# Reshaping a nanobody against a DUF4258 protein

The surface this nanobody covers combines helix, strand and loop on a bacterial DUF4258 domain-containing protein. All structures and binding effects here are computed estimates that would need experimental confirmation.

Target: MEGTKYFRDMLEERGINPSWVERAITTPEKVEDHDDGTRHFLRRIEEHENRWLRVVVNMRSQPNKAVTAFFDRRMRDKK

Starting binder: EVQLVESGGGLVQAGGSLRLSCVASGILNDDRPLAWYRQPPGNERDWVATIFYSIELYADSVKGRFTVSRDNAKNTLYLQMNSLEPEDTATYYCWDRTRDIWGQGTLVTVSS

Predicted starting complex, target first:
Amino acid sequence: MEGTKYFRDMLEERGINPSWVERAITTPEKVEDHDDGTRHFLRRIEEHENRWLRVVVNMRSQPNKAVTAFFDRRMRDKK
Amino acid sequence: EVQLVESGGGLVQAGGSLRLSCVASGILNDDRPLAWYRQPPGNERDWVATIFYSIELYADSVKGRFTVSRDNAKNTLYLQMNSLEPEDTATYYCWDRTRDIWGQGTLVTVSS
Repeated sequence: MEGTKYFRDMLEERGINPSWVERAITTPEKVEDHDDGTRHFLRRIEEHENRWLRVVVNMRSQPNKAVTAFFDRRMRDKK
Repeated sequence: EVQLVESGGGLVQAGGSLRLSCVASGILNDDRPLAWYRQPPGNERDWVATIFYSIELYADSVKGRFTVSRDNAKNTLYLQMNSLEPEDTATYYCWDRTRDIWGQGTLVTVSS
């Protein structure tokens, strides 16, 4: 559970509302599986200027799958 | 076919605690987001908490007071509710977004 507290602290530091992360993982607009063993959940956040939130899960990390989240500027203007 | 059944609701005094359970008839695992929502009387359903892989997410109104957890061996999702307030009065639902299924709900009433 150390990872979940670390993740929640990261969200607070980055000004990311936990409900935005919940929306991205439950109702993603895009899901990507990357060669490095990570799965990415992407969703625009309407109340944050429709910016793309990227939530990244490391499917191979042990003992718990590590998670991070950030707004991905590389996705700007994508539909 | 997966079905979800909530239990543990009831009448409790402000400041008290309750533990809600949501038992699934099918297999629960970490790669499915599982959530608690609540519907206060006369209002829309509000998100409460979600568990997904190694993370637990909470609405601001319950952070620090509620804890979501699961026991995959028992196919059960839990919500531990502490320091209950009258504003927590609602019907509480569990939700499996991946399968888009909801339980029938369990009523929690918090009296002053």

Numbering is sequential along each chain, with no antibody scheme. Every swap is in the binder, and each mutant is built on and compared with the current lead, initially the starting design.

## I55L + R97Y

Ile55 in CDR2 touches target Phe7 and Val67, while Arg97 in CDR3 hydrogen-bonds to the target's Thr26 backbone. Does predicted binding get worse or better?

Result: Much worse, most likely. No reliable pose emerges, so the cause is uncertain, though tyrosine lacks arginine's charge and flexibility.

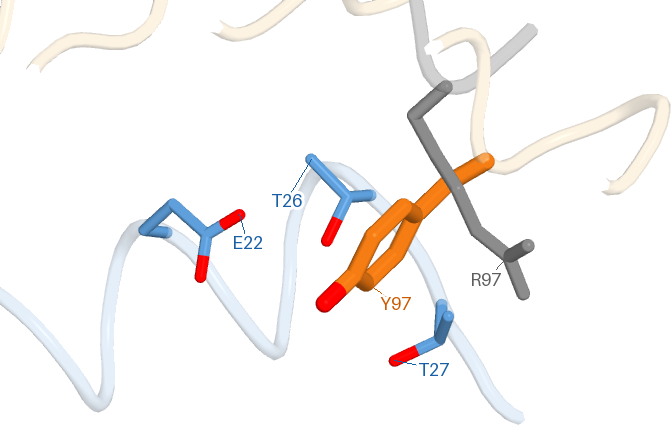
R97Y beside target Glu22, Thr26 and Thr27, with the old side chain gray, the new orange and the target blue. Dashes in these pictures mark polar contacts in a single prediction; the text goes by what most predictions agree on, which may be fewer bonds.

## F52Y + Y53I + Y58D

In CDR2, Phe52 meets target Ile25 and Phe41, Tyr53 meets Val57, Met59 and Lys65, and Tyr58 meets Arg8. Is this mutant predicted to be affinity-enhancing, affinity-reducing or neutral?

Result: Affinity-enhancing in the model, and it becomes the current lead. Tyr52 rests on target Ile25 and Thr26, and Ile53 on Phe41 and Val57. Asp58 forms a salt bridge and a backbone hydrogen bond with target Arg8, while contacts with Phe7 disappear. Charge pairing plausibly helps, but the swaps share the credit.

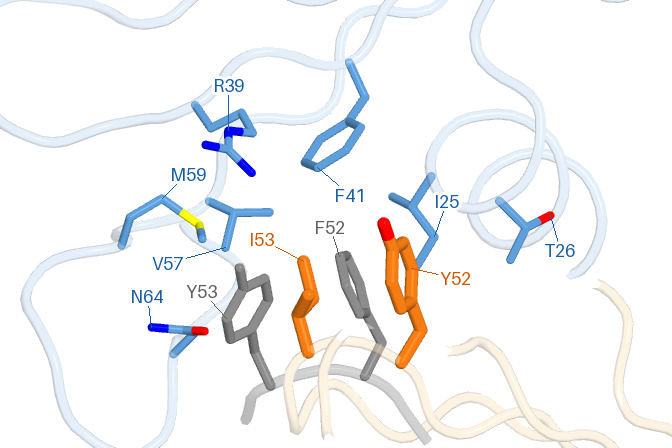
Y53I and F52Y with target Ile25, Thr26, Phe41 and Val57.

## I55F + L57T + D58T

Ile55 now touches target Val57 and Ala66, Leu57 in CDR2 touches Val21 and Glu22, and Asp58 pairs with Arg8. Would ordering this mutant give a better binder?

Result: No, a far worse one is predicted, with no dependable pose. Threonines offer less nonpolar surface at 57 and no charge at 58; either may matter.

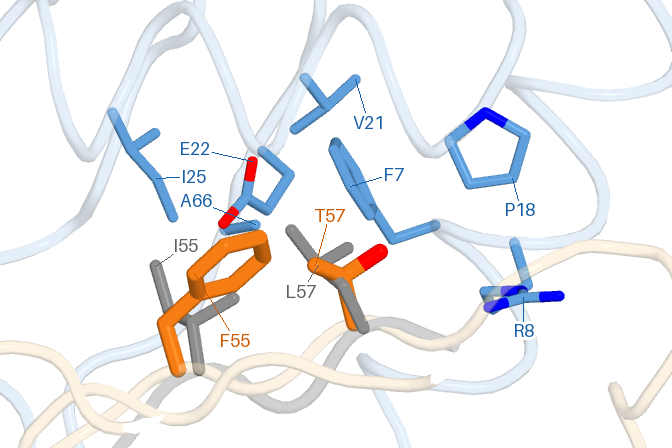
L57T and I55F, overlaid on the earlier pose, near target Val21, Glu22 and Ala66.

## I53F + D58Y

Ile53 lies against target Phe41 and Val57, and Asp58 bridges to Arg8. After these swaps, does the binder bind more or less avidly?

Result: Far less avidly, the prediction suggests. The model cannot place it confidently. Crowding at 53 and the missing charge are both suspects.

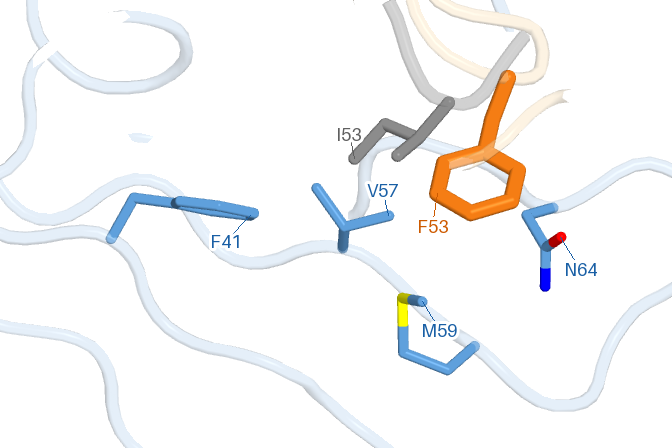
I53F with target Phe41, Val57, Met59 and Asn64.

## Y52H + I53Y + S54G

Tyr52 covers target Ile25 and Thr26, Ile53 contacts Phe41 and Val57, and neighboring Ser54 touches Pro63. Is binding expected to worsen or improve?

Result: It most likely worsens sharply, and no convincing complex forms. Histidine may cover target Ile25 poorly, but the swaps cannot be judged separately.

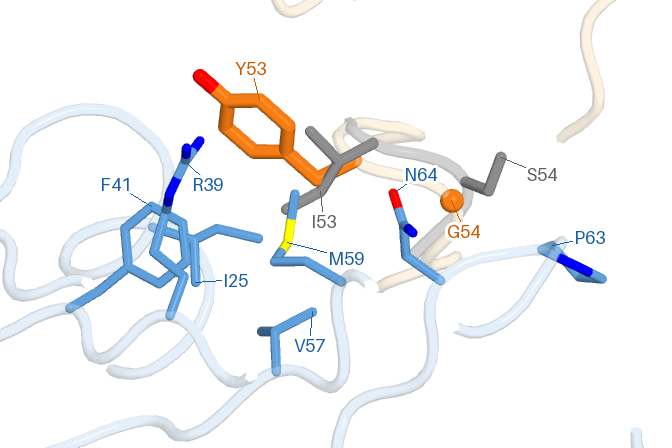
I53Y and S54G, overlaid on the earlier pose, near target Phe41, Val57 and Pro63.

## L57I + D58Y

Leu57 sits on target Val21 and Glu22, and Asp58 pairs with Arg8. Would you classify the mutant as affinity-enhancing, affinity-reducing or neutral?

Result: Affinity-reducing, by prediction. Ile57 additionally reaches target Pro18 and Ile25, but Tyr58 only grazes Arg8 and Pro18. The lost salt bridge is the likelier cause, despite a new one between binder Lys63 and target Glu12.

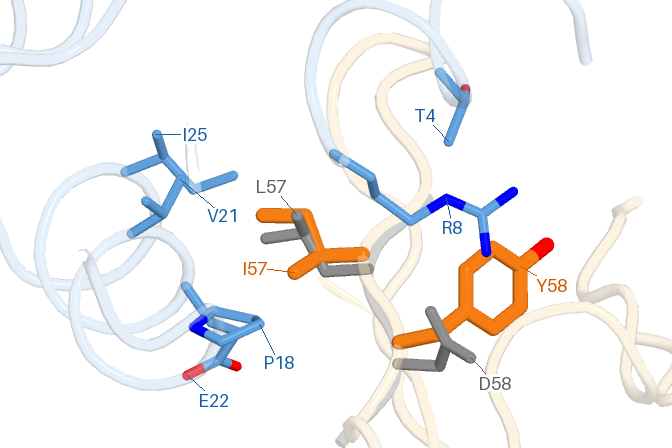
L57I and D58Y with target Arg8, Pro18, Val21 and Ile25.

## P33F + D58E

Pro33 in CDR1 leans on target Thr26, and Asp58 engages Arg8. Would this order yield a better binder?

Result: No, a much worse one is expected, without a trustworthy pose. Glutamate keeps the charge, so its extra length or the bulk of Phe33 may be responsible.

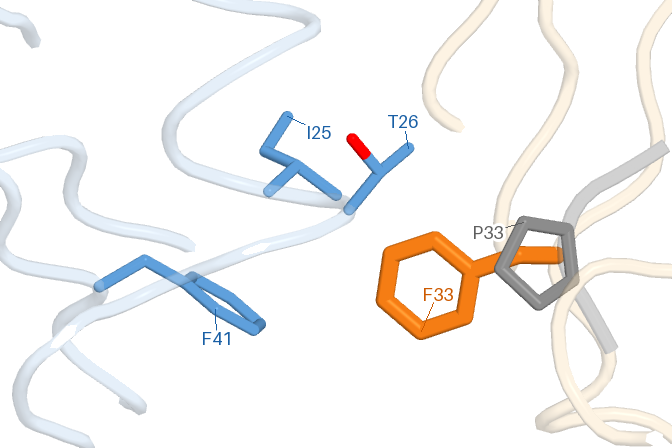
P33F near target Ile25, Thr26 and Phe41.

## N29T + R32N + D58Y

Asn29 and Arg32 in CDR1 make no steady target contact, whereas Asp58 holds target Arg8. Does the mutant bind more or less avidly?

Result: Much less avidly, it seems from the model, which settles on no clear pose. The acid is gone again, though the CDR1 swaps could also disturb their loop.

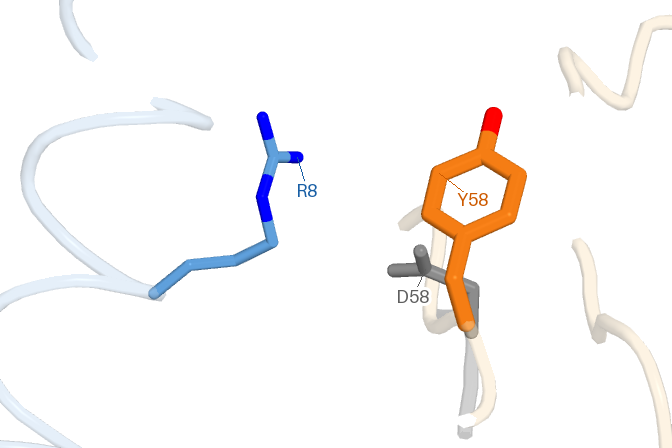
D58Y beside target Arg8.

## I55P + D58N

Ile55 nestles against target Val57 and Ala66, and Asp58 pairs with Arg8. Does predicted binding get worse or better?

Result: Far worse, most likely, and its placement is unresolved. Proline may distort CDR2, and asparagine cannot form a salt bridge.

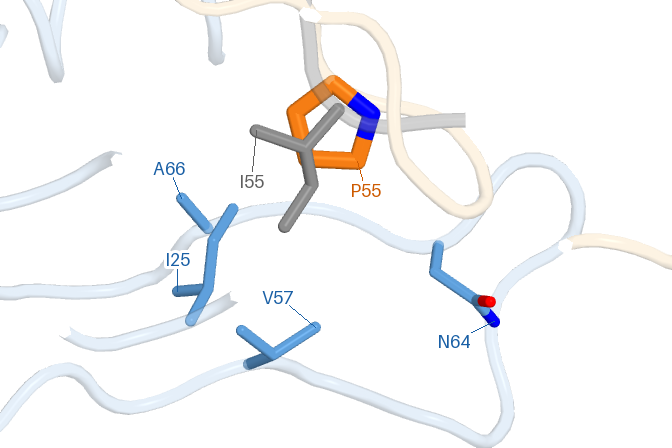
I55P, overlaid on the earlier pose, near target Ile25, Val57 and Ala66.

## S54F + L57M

Ser54 touches target Pro63, and Leu57 touches Val21 and Glu22. Is this pair affinity-enhancing, affinity-reducing or neutral?

Result: Strongly affinity-reducing in the prediction, with no credible pose. A large ring may not fit at 54, although methionine could contribute too.

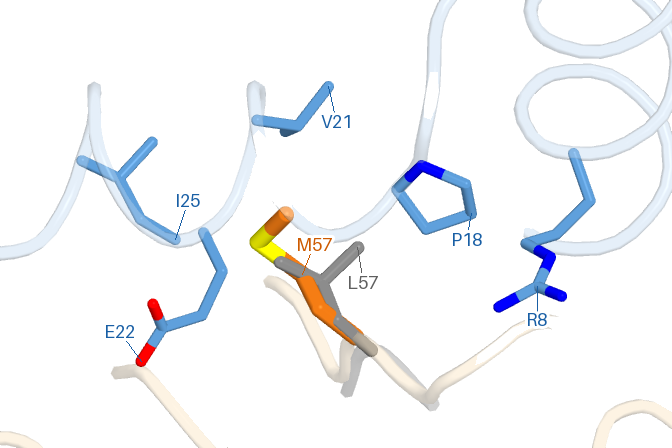
L57M, overlaid on the earlier pose, near target Val21, Glu22 and Ile25.

## D58Y + R97K

Asp58 bridges to target Arg8. In the current lead, Arg97 bridges to target Glu22 and touches Thr26 and Thr27. Would ordering this mutant give a better binder?

Result: No, the forecast is a far worse binder with an uncertain pose. Lysine keeps the charge but loses arginine's broad hydrogen-bonding tip, possibly compounding the loss of Asp58.

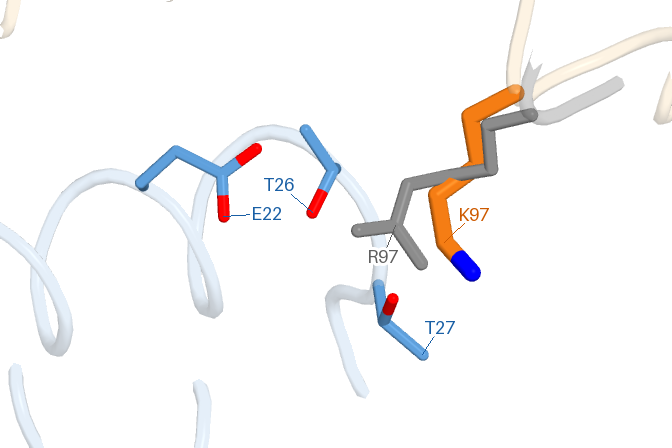
R97K beside target Glu22, Thr26 and Thr27.

## S54G + D100N

Ser54 rests on target Pro63, while Asp100 in CDR3 has no steady target contact. Is binding more or less avid afterward?

Result: Far more avid, the model suggests, making this the current lead. Gly54 only brushes target Pro63 and Asn64, but Ile53 gains a backbone hydrogen bond to Asn64 while leaving Val57. Ile55 gains target Asn64 and Lys65.

Glycine may let the loop settle, although it did not rescue Y52H + I53Y. Asn100 makes no steady contact, and its share is unknown.

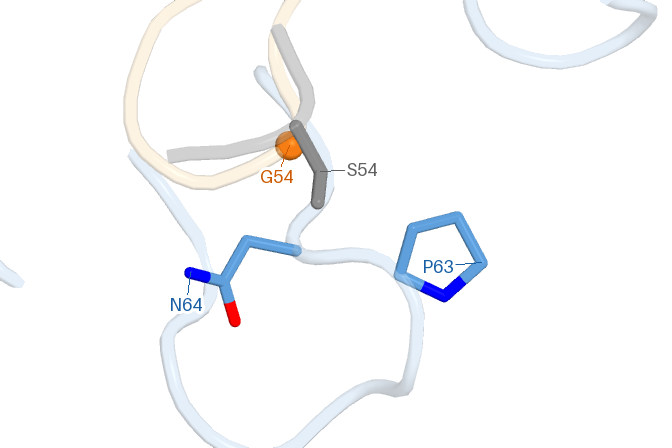
S54G beside target Pro63 and Asn64.

## P33L + L57F

Pro33 touches target Thr26, and Leu57 covers Val21, Glu22 and Ile25. Should binding get worse or better?

Result: Much worse, by prediction. Leu33 keeps its contact, but the pose shifts and Phe57 leaves target Val21, reaching Met1 and Thr26. Binder framework Trp47 loses target Pro18, Ser19 and Glu22. Added bulk may push the binder off this helix.

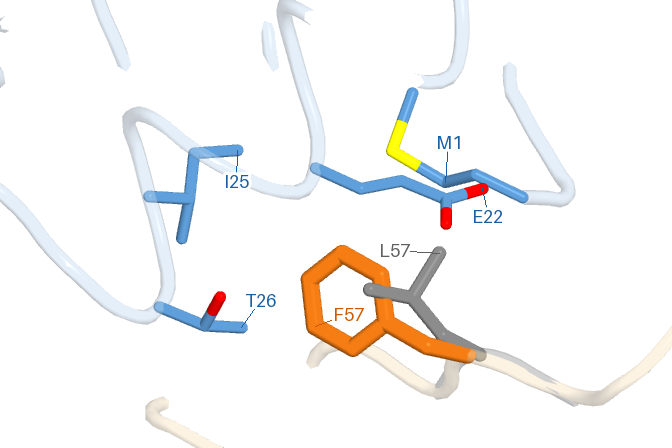
L57F near target Met1, Glu22, Ile25 and Thr26, with the old binder overlaid on the new pose.

## Y52W + R97K

Tyr52 lies on target Ile25 and Thr26. Arg97 pairs with target Glu22, hydrogen-bonds to Thr26 and touches Thr27. Is the mutant affinity-enhancing, affinity-reducing or neutral?

Result: Markedly affinity-reducing, as modelled, with no firm pose. Tryptophan may be too large, or lysine a poor substitute.

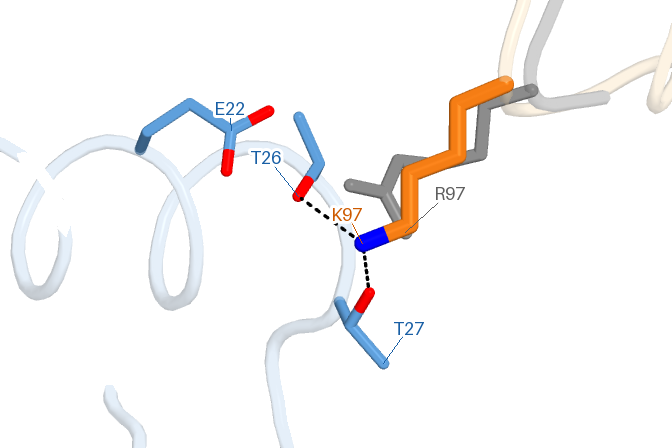
R97K with target Glu22, Thr26 and Thr27.

## Y52F + I53F

Tyr52 meets target Ile25 and Thr26, while Ile53 touches Phe41 and hydrogen-bonds through the backbone to Asn64. Would this order deliver a better binder?

Result: No, a far worse one is predicted. The pose moves, and Phe52 keeps only target Ile25. Phe53 reaches more target residues but loses the hydrogen bond, and Ile55 leaves target Ile25, Val57 and Asn64. The larger side chain may displace the loop.

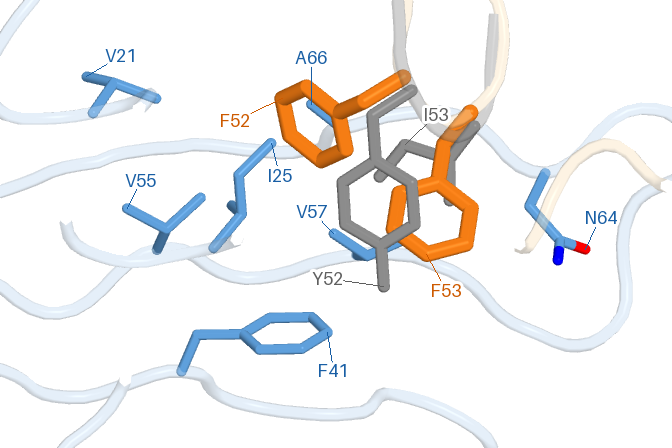
I53F and Y52F near target Ile25, Phe41 and Asn64, with the old binder overlaid on the new pose.

## I53K + L57Y + R97L

Ile53 contacts target Phe41 and Asn64, Leu57 covers Val21, Glu22 and Ile25, and Arg97 engages Glu22, Thr26 and Thr27. Does this mutant bind more or less avidly?

Result: Far less avidly, it appears, and the model finds no secure placement. Charge beside target Phe41, bulk at 57 and a lost salt bridge could each hurt.

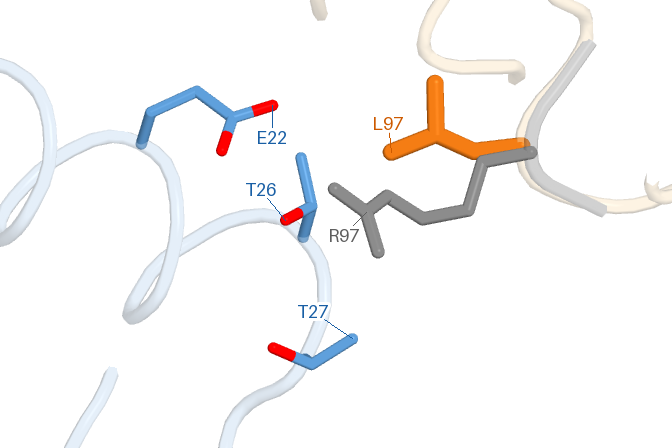
R97L, overlaid on the earlier pose, near target Glu22, Thr26 and Thr27.

## R32I + E56T + L57I

Arg32 has no steady target contact, Glu56 in CDR2 skims target Met1 and Thr4, and Leu57 covers Val21, Glu22 and Ile25. Does predicted binding get worse or better?

Result: Better, most likely, and this becomes the current lead. Ile57 sits on target Pro18, Val21 and Ile25, a nonpolar patch that may suit it. Unlike in the earlier L57I mutant, Asp58 remains, and it regains a backbone hydrogen bond to target Arg8. Ile32 and Thr56 make no steady contacts, so these contacts cannot reveal their roles.

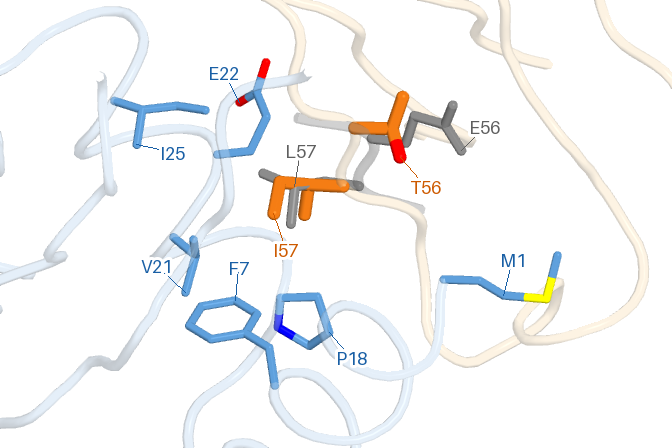
L57I and E56T with target Pro18, Val21, Glu22 and Ile25.

## What this target wants

The best design carries R32I + F52Y + Y53I + S54G + E56T + L57I + Y58D + D100N. It is predicted to bind far better than the start, with a confidently modelled interface.

Final binder: EVQLVESGGGLVQAGGSLRLSCVASGILNDDIPLAWYRQPPGNERDWVATIYIGITIDADSVKGRFTVSRDNAKNTLYLQMNSLEPEDTATYYCWDRTRNIWGQGTLVTVSS

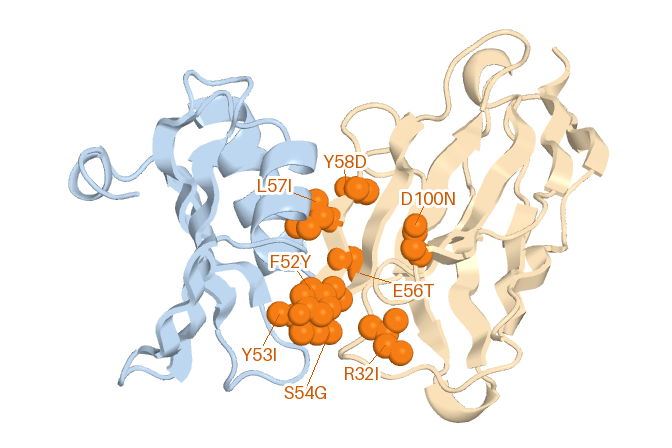
The final complex, with the target pale blue, the binder pale orange and changed side chains as orange spheres.

The predictions favor an interface carried by CDR2: Tyr52 over target Ile25 and Thr26, isoleucines at 53, 55 and 57 against nonpolar surface, and a flexible Gly54. They also favor matched charges, with binder Asp58 and framework Asp60 facing target Arg8, and binder Lys63 facing target Asp9 and Glu12. Binder Trp47 and Thr50 meet target Glu22, while Pro33 and Arg97 rest on Thr26.

Since every mutant combines swaps, no single residue is proven essential. Still, the predictions argue against replacing Asp58 or Arg97, enlarging positions 33 and 52, or putting aromatic rings at 53, 54, 55 or 57.